Mutations in a minibinder designed against ATP synthase subunit delta

The starting design was a helical minibinder of 68 residues that laid its second helix, with support from its fourth, against a helical surface of ATP synthase subunit delta. All structures and outcomes described here were computed, and none was measured in the laboratory.

Target sequence: MSVTIVSKRYASALFDIVLASSAVDETEKELNEIKKVLKADQELNDFLVHPKITADKKKHLIAEAFKGVSTHVLHTMYLLIDRGRTNIFSEMTSEFVKLANRTKQIDDAIVYSVKPLSGAEIQSLSEVFAKKAGVTSLRVENVIDKDLIGGVKIRIGNRIYDGSVSGKLSRIERQLAGENR

Starting binder sequence: GISRKELLELHAERAGEEAVEIKAEILGFHSEKDLDNPKNMIKLFKATRKYFPEKEYQEILKDFEAQA

Computed backbone of the complex, before any changes:
Amino acid sequence: MSVTIVSKRYASALFDIVLASSAVDETEKELNEIKKVLKADQELNDFLVHPKITADKKKHLIAEAFKGVSTHVLHTMYLLIDRGRTNIFSEMTSEFVKLANRTKQIDDAIVYSVKPLSGAEIQSLSEVFAKKAGVTSLRVENVIDKDLIGGVKIRIGNRIYDGSVSGKLSRIERQLAGENR
Amino acid sequence: GISRKELLELHAERAGEEAVEIKAEILGFHSEKDLDNPKNMIKLFKATRKYFPEKEYQEILKDFEAQA
């Protein structure tokens, strides 16, 4: 398995965890700081890859050298040590930063519908409207709105995409009044 | 409701066994005993959110939290 594939796997796993706890920016900062230290300190790198030094000794050094980093970052380094994969850390950090940058292009969306949408329908809407909104992806919540006559209404940030009959009437009213809402 | 074993199997089916294992290790869950704790299982499940439609995710989460 290539270093790139392995690096993406570890970065994605860490990212999913810290996204769930709203710690993506903090984690990115910590990973970049560790990467900088590892680049500047050849003796530390030599220690981490040394075949005769036990995993426990490597973990102890990492815990002392990076005292104050988050638990998830520390545990990720322990896992890399246990799997003999400390050499991937720099590329893993780069892959994490790519995921973090994509997250900054994720918007929340609320989809209003008369009836609950299926998971497949929600996924299809997310893909279509992510493209229309100029973002990589949408996190979609489906909310039932029985005042809709038919179709769907999608709110992305402060934009509304309204395909319902009720929305068409409001749009016409705004045009006649000269309002833009 | 869904059992803990069924939830673990669903996690592995949707996210892949290795991805779930890596996430468990990063969260500090190294044994079946750790995952017998419903709070730990909920943490792991939240880290797989992107593999579930939102309605299904919320239904599973609510069901499992009620068991905790």
């Amino acid at each position: 398995m290539s270093v790139t594939i392995v690096s993406k796997r570890y970065a994605s796993a860490l990212f999913d965890i810290v996204l769930a706890s709203s710690a993506v920016d903090e984690t990115e900062k910590e990973l970049n700081e560790i990467k900088k230290v590892l680049k500047a300190d050849q003796e530390l790198n030599d220690f981490l890859v040394h075949p005769k030094i036990t995993a426990d000794k490597k973990k102890h050094l990492i815990a002392e050298a990076f005292k104050g980093v988050s638990t998830h970052v520390l545990h990720t380094m322990y896992l890399l040590i246990d799997r003999g994969r400390t050499n991937i850390f720099s590329e893993m950090t780069s892959e994490f930063v790519k995921l973090a940058n994509r997250t900054k292009q994720i918007d929340d969306a609320i989809v209003y519908s008369v009836k609950p949408l299926s998971g497949a329908e929600i996924q299809s809407l997310s893909e279509v409207f992510a493209k229309k909104a100029g973002v990589t992806s949408l996190r979609v919540e489906n909310v039932i709105d029985k005042d809709l006559i038919g179709g769907v209404k999608i709110r992305i940030g402060n934009r509304i995409y309204d395909g319902s009959v009720s929305g068409k009437l409001s749009r016409i009213e705004r045009q006649l009044a000269g309002e833009n809402r | 409701g869904i059992s803990r074993k069924e939830l673990l199997e669903l996690h592995a089916e949707r996210a892949g066994e290795e991805a779930v294992e890596i996430k468990a290790e990063i969260l500090g869950f190294h044994s079946e005993k750790d995952l017998d704790n419903p709070k730990n299982m909920i943490k792991l499940f939240k880290a797989t959110r992107k593999y579930f439609p939102e309605k299904e995710y919320q239904e599973i989460l609510k069901d499992f939290e009620a068991q905790a």

On binder helix 2, Ile22 rested against target Arg9, Tyr10, Ala13 and Leu79. Binder Ile26 sat among target Ala13, Leu14, Ile17, His72 and Thr76, with a backbone hydrogen bond to target His75. Binder Glu25 and Leu27 met target Leu79 and Ile17, respectively, while binder Glu18, Glu21 and Lys23 formed salt bridges with target Arg9, Arg83 and Asp16, in that order. On binder helix 4, Ala47 lay against target Asp16 and Ile17, and binder Lys50 paired with target Asp16 and hydrogen-bonded to target Ser12. Each trial mutated the best binder so far, termed the incumbent.

In trial 1, with Ile26Tyr, the modelled binder appeared to hold the target much less tightly. No reliable placement was found for the variant. The target pocket around the isoleucine probably could not accommodate a long aromatic side chain with a polar tip.

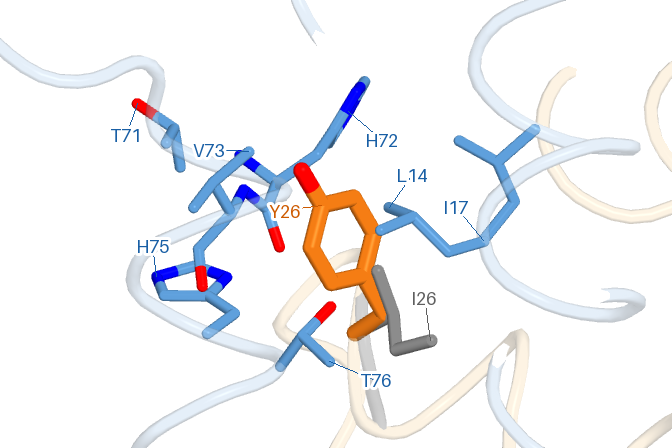
Ile26Tyr is overlaid on the earlier pose, with the old side chain gray, the new one orange, and target residues including Leu14, Ile17 and His72 blue. Only one of the repeated predictions is pictured each time, with dashes for its possible hydrogen bonds; a bond that most other predictions lack is treated as absent in the text.

In trial 2, Glu13Leu was predicted to bind worse than the incumbent. Neither side chain at this helix 1 position kept contact with the target, so the interface offered no explanation.

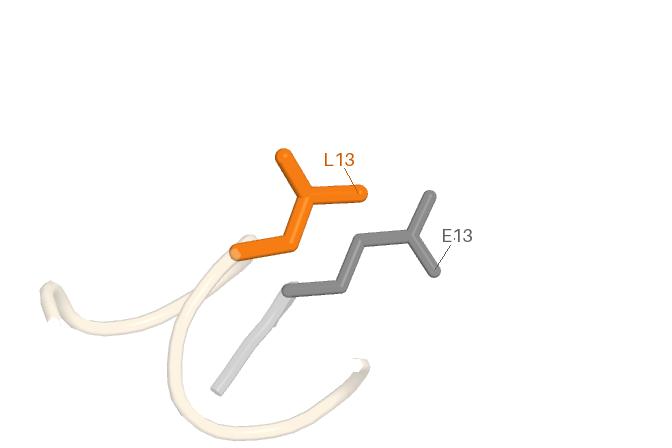
Glu13Leu is shown with no target residue close enough to draw.

Given Ile26Val, the trial 3 variant was expected to fall short of the incumbent in binding. Valine kept the backbone hydrogen bond and still met target Ile17, His72 and Thr76, but no longer reached target Ala13 or Leu14. Binder Glu21 also lost its salt bridge to target Arg83. Removing one carbon apparently left the pocket underfilled.

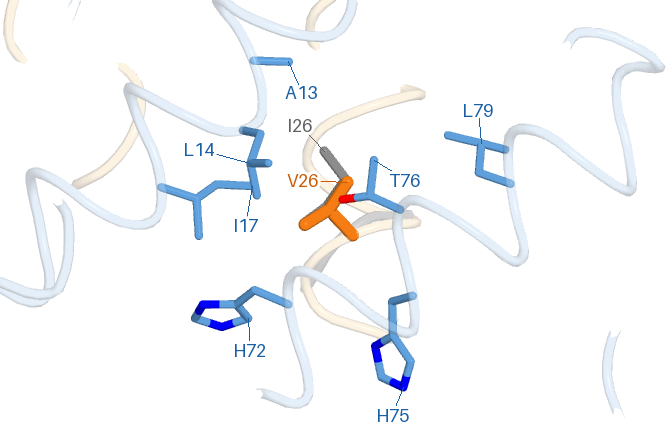
Ile26Val is shown among target residues including Ala13, Leu14, Ile17 and Thr76.

With Phe45His in trial 4, predicted binding improved, and the variant became the incumbent. Neither residue at this helix 4 position engaged the target steadily. A more polar ring may have suited the binder's own structure, although the contacts did not reveal a cause.

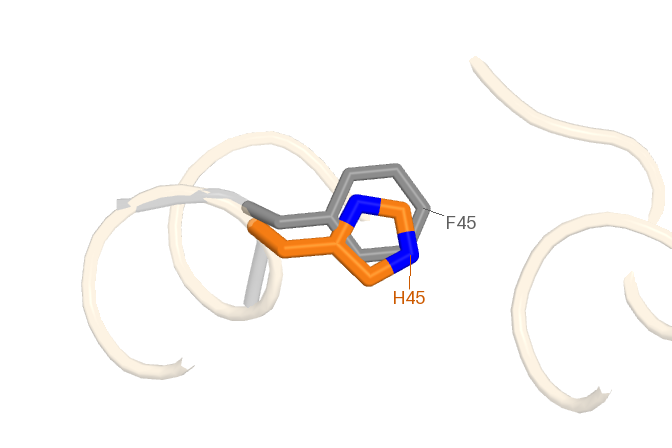
Phe45His is shown with no target residue nearby.

In trial 5, with Lys23Tyr, Glu25Leu, Ile26Leu and Gly28Phe, binding appeared far weaker in the prediction, and the complex had no dependable arrangement. The mutations removed the binder lysine's charge beside target Asp16, reshaped the side chain in the pocket, and put a ring on a loop that had only grazed target His75. Their effects could not be separated.

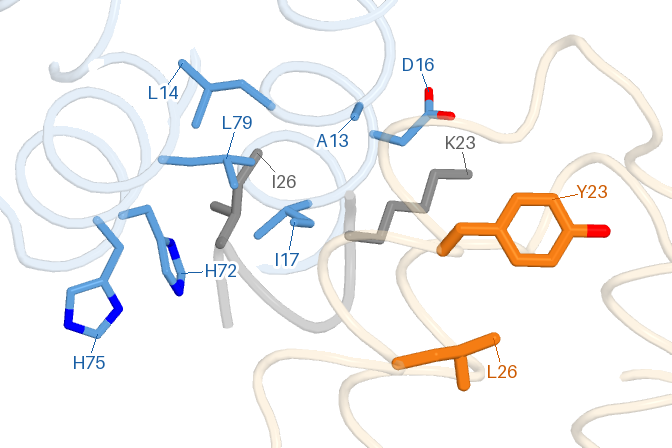
Ile26Leu and Lys23Tyr are overlaid on the earlier pose near target Ala13, Leu14, Asp16 and Ile17.

Relative to the incumbent, the trial 6 combination of Asn37Asp, His45Leu, Tyr57Phe and Glu59Lys was predicted to bind worse. None of these positions held a target contact before or after. Restoring a hydrophobic residue at binder position 45 may have undone the earlier gain, but that mutation was not tested alone.

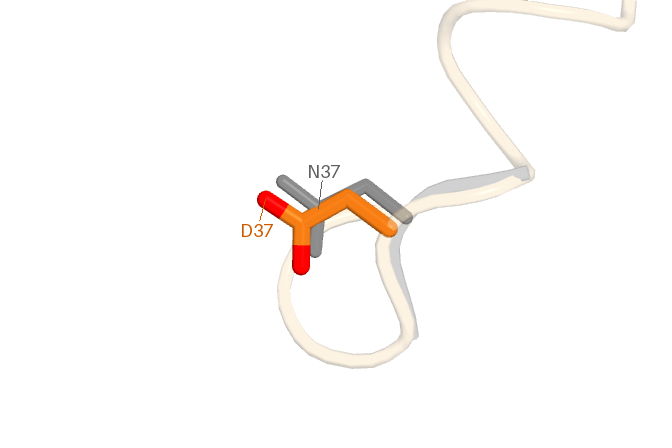
Asn37Asp is shown with the old binder overlaid on the new pose and no target residue nearby.

Given Glu18Asp, the trial 7 variant was expected to bind about as well as the incumbent, and it was not adopted. Aspartate preserved both the packing and the salt bridge with target Arg9, suggesting that this pairing tolerated either length of acidic side chain.

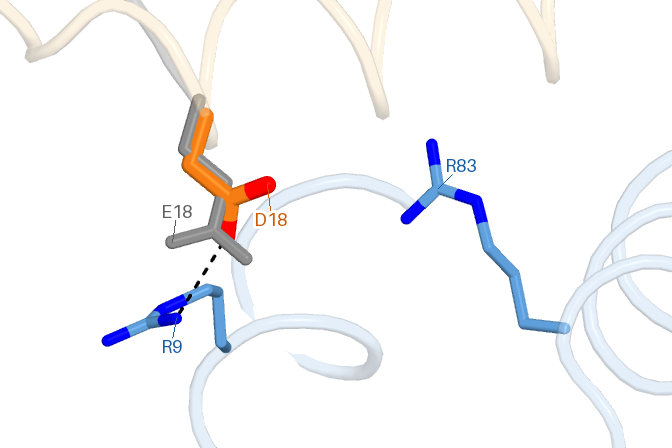
Glu18Asp is shown with target Arg9 and Arg83.

With Lys23Leu, Asp36Asn, Glu59Arg and Gln67Met in trial 8, computed binding weakened. Binder Leu23 still lay against target Ala13 and Ile17, but lost the lysine's packing and salt bridge with target Asp16. This was a plausible cause, since the other positions had no lasting target contact, though they could have contributed indirectly.

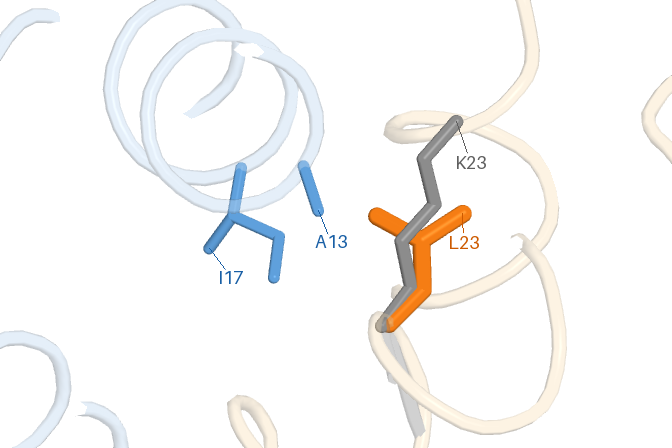
Lys23Leu is shown beside target Ala13 and Ile17, with the old binder overlaid on the new pose.

In trial 9, with Glu59Arg alone, the modelled binder appeared to hold the target about as tightly, and the incumbent stayed. This helix 5 position lay outside the interface with either charge, so the loss in trial 8 probably involved the other mutations.

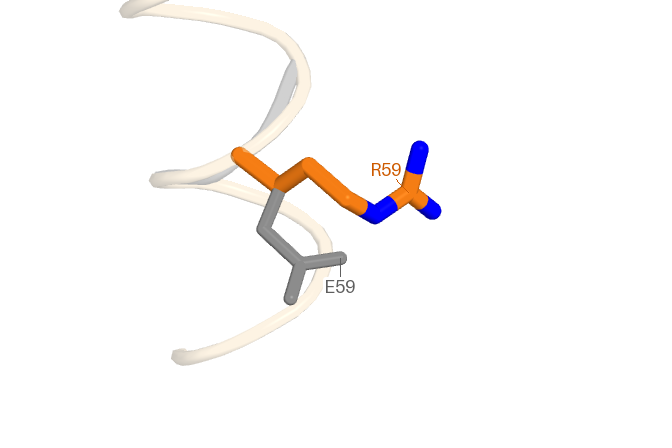
Glu59Arg is shown with the old binder overlaid on the new pose and no target residue in range.

In trial 10, Arg4Ser, Glu17Pro, Asn37Asp and Lys62Ala together were predicted to bind better than the incumbent, and all were carried forward alongside Phe45His. None made steady contact with the target before or after. Proline can favor the start of a helix and might have steadied binder helix 2, but no single mutation could be credited. Asn37Asp had also been part of the losing set in trial 6.

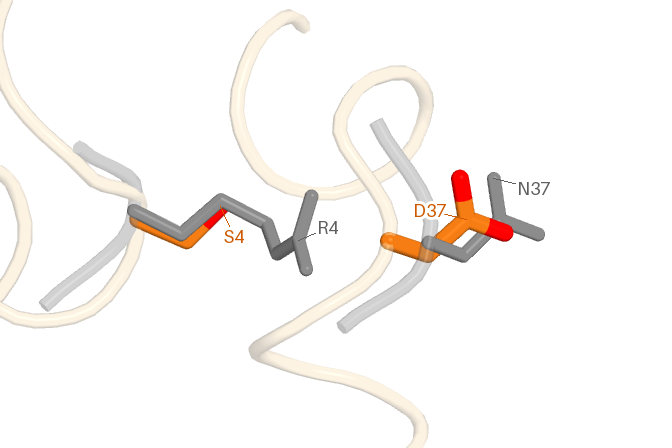
Arg4Ser and Asn37Asp are shown with no target residue nearby.

Given Lys5Arg, Ala12Lys, Ser31Thr and Tyr51Phe, the trial 11 variant was expected to roughly equal the incumbent in binding, and it was not kept. Binder position 51 only brushed target Asp16 with or without its hydroxyl, and the other positions stayed outside the interface.

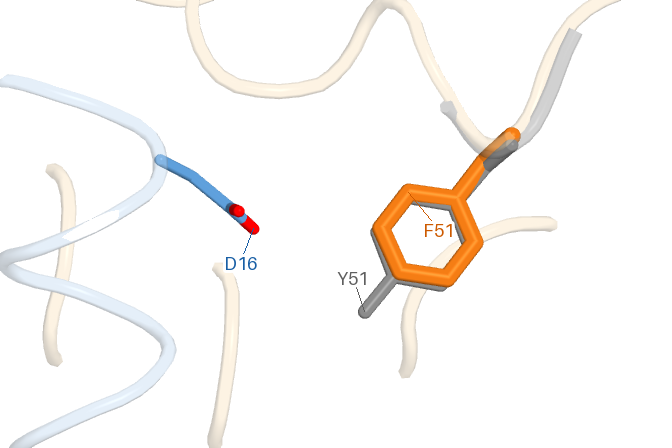
Tyr51Phe is shown beside target Asp16.

With Lys5Arg, His11Ile, Arg14Tyr and Pro17Lys in trial 12, predicted binding weakened sharply. None of these residues engaged the target consistently, yet the salt bridge from binder Glu21 to target Arg83 disappeared. Altering binder helix 1 while removing the proline may have shifted helix 2, although the individual contributions remained unknown.

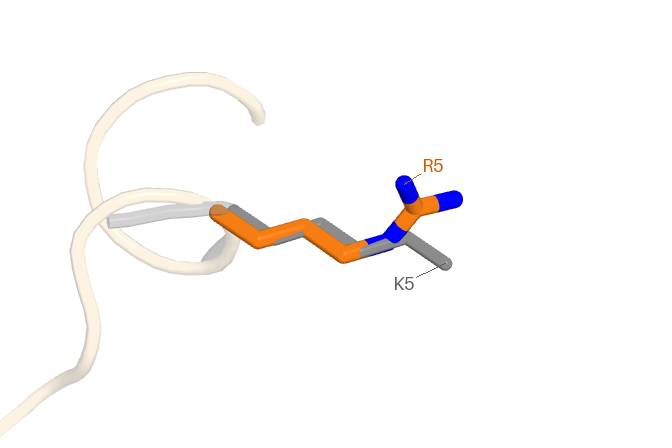
Lys5Arg is shown with no target residue in range.

In trial 13, with Ala47Tyr, the modelled binder appeared to grip the target much less tightly. The incumbent's alanine rested on target Ile17, and tyrosine extended that contact to target Ala20. Binder Glu18 gained a salt bridge to target Arg85, but binder Ile26 lost target Thr76, and binder Lys50 lost its hydrogen bond to target Ser12. The ring may have acted as a wedge that disturbed the wider fit.

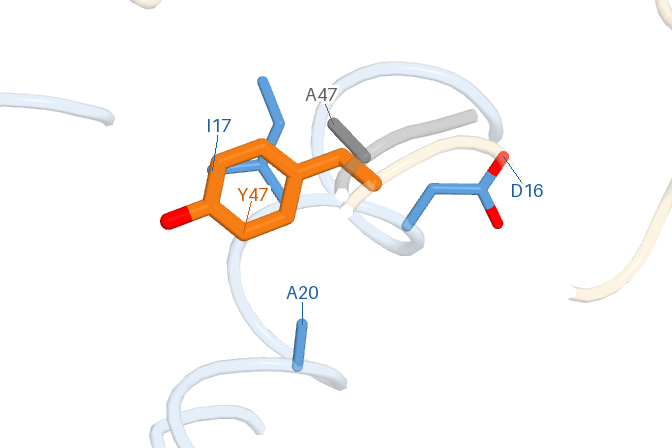
Ala47Tyr is shown with target Asp16, Ile17 and Ala20.

Relative to the incumbent, the trial 14 combination of Glu25Gln, Ile26Phe, Leu27Thr and Lys50Asn was predicted to bind far worse. Its position on the target was uncertain. Crowding in the pocket, less hydrophobic cover for target Ile17, and loss of the lysine's bonds to target Ser12 and Asp16 were all possible causes.

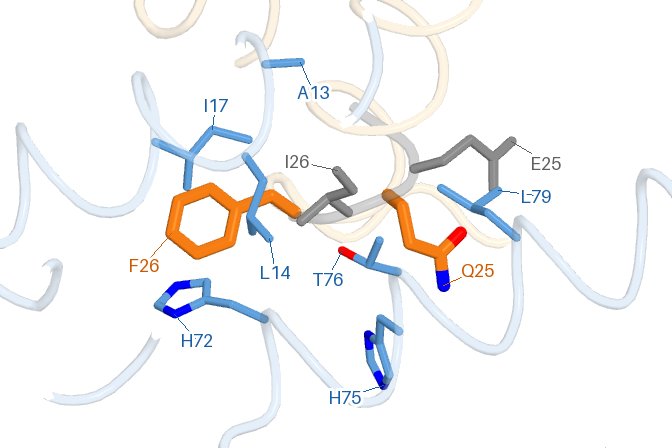
Ile26Phe and Glu25Gln are shown with target residues including Leu14, Ile17, His75 and Leu79.

Given Ala47Arg, the trial 15 variant was expected to fall far short of the incumbent in binding. Arginine kept the contact with target Ile17, added target Asp16 and Ala20, and hydrogen-bonded to target Ser21. Binder Glu18 again paired with target Arg85, while binder Ile26 lost target Ala13. As with tyrosine, bulk here seemed to add peripheral contacts at the expense of central packing.

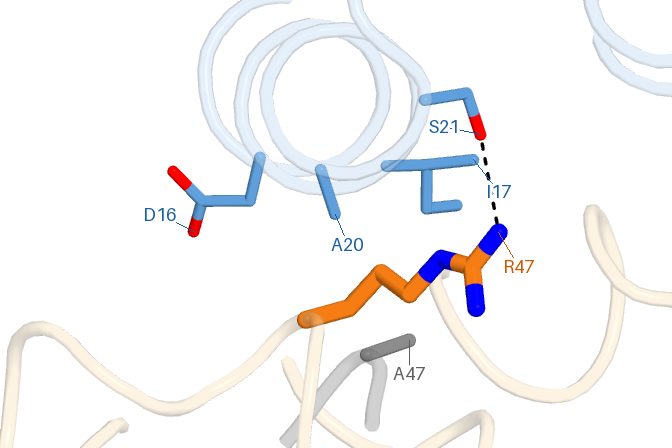
Ala47Arg is shown with target Asp16, Ile17, Ala20 and Ser21.

With Ile22Val, Lys23Ser, Glu25Ala and Leu27Ile in trial 16, computed binding fell steeply. Binder Val22 retained target Leu79 but lost target Tyr10 and Ala13. Binder Ser23 gave up the salt bridge to target Asp16 and only skimmed target Ala13 and Ile17. Binder Ala25 and Ile27 kept their predecessors' partners, which pointed tentatively to the shortening at positions 22 and 23.

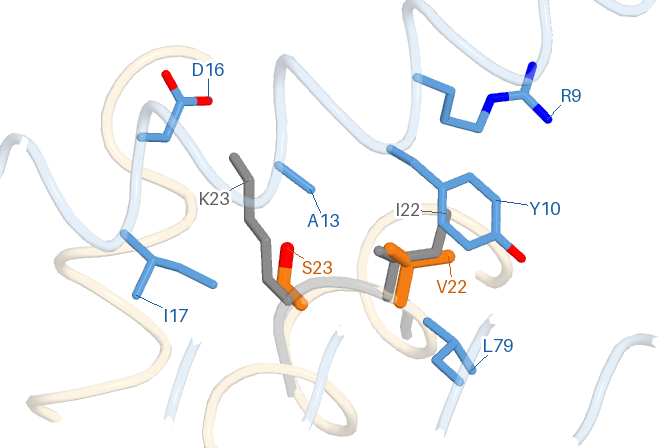
Ile22Val and Lys23Ser are shown with target residues including Tyr10, Ala13, Asp16 and Leu79.

In trial 17, with Ile26Asn, the modelled binder appeared to bind much less tightly and could not be placed reliably. Asparagine is close to isoleucine in size, but burying its amide beside target Ala13, Leu14 and Ile17 would probably cost hydrogen bonds to water without replacing them.

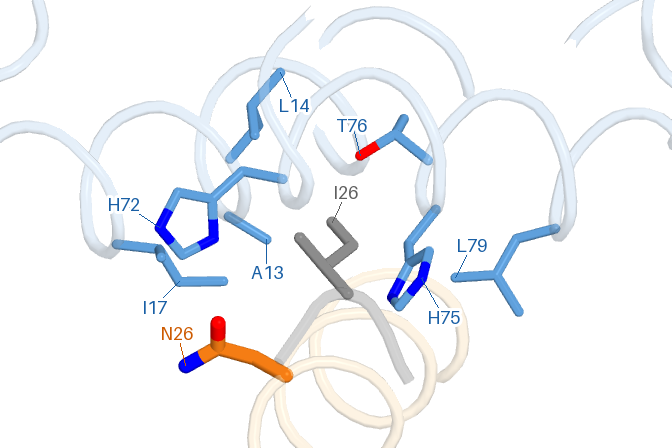
Ile26Asn is shown among target residues including Ala13, Leu14, Ile17 and His72.

In trial 18, Ile22Val alone was predicted to bind worse than the incumbent. Valine still met target Ala13 and Leu79 but lost target Tyr10, suggesting that isoleucine's extra reach mattered. The decline was smaller than in trial 16, so the accompanying mutations there had probably added to the loss.

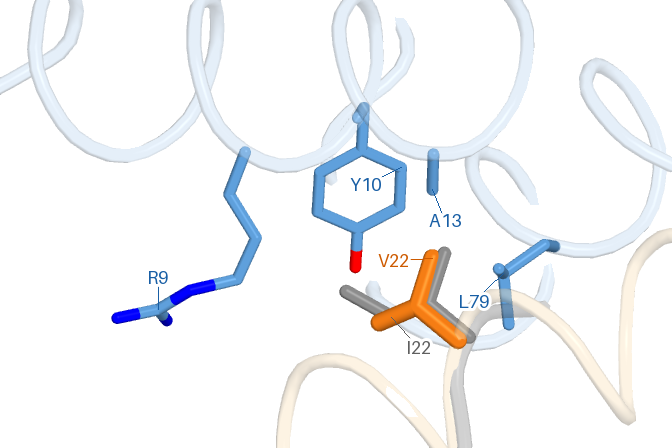
Ile22Val is shown with target Arg9, Tyr10, Ala13 and Leu79.

The best design overall came from trial 10 and carried Arg4Ser, Glu17Pro, Asn37Asp, Phe45His and Lys62Ala. It was predicted to bind far better than the starting design, and its interface was modelled with confidence.

Final binder sequence: GISSKELLELHAERAGPEAVEIKAEILGFHSEKDLDDPKNMIKLHKATRKYFPEKEYQEILADFEAQA

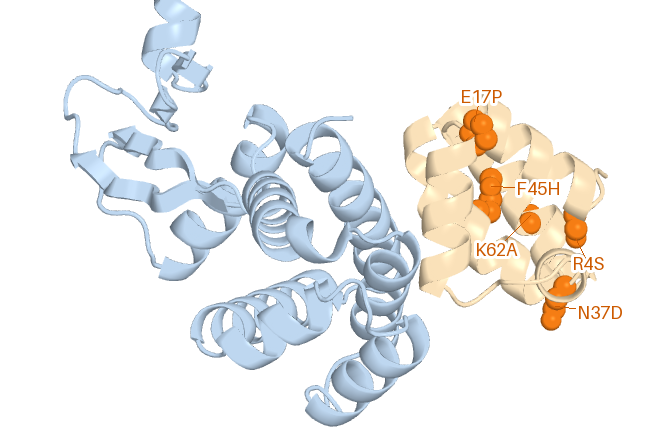
The final complex is shown with the target pale blue, the binder pale orange, and side chains that differ from the start as orange spheres.

Taken together, the predictions favored preserving the original interface, as the gains came from positions outside it for reasons the contacts did not explain. They favored isoleucine at binder position 26, fitted against target Ala13, Leu14, Ile17, His72 and Thr76, and at binder position 22, where it reached target Tyr10. Binder position 47 fared best as a small alanine beside target Ile17. Around this core, the best design kept binder Glu25 and Leu27 on target Leu79 and Ile17, and matched the target's charges. Either acidic residue served at binder position 18 opposite target Arg9, binder Glu21 faced target Arg83, and binder Lys23 and Lys50 paired with target Asp16, although these last three were never mutated alone. The changes to avoid, by these predictions, were shortening either isoleucine, placing an aromatic or polar side chain at position 26, adding bulk at position 47 and, less certainly, removing the positive charges beside target Asp16.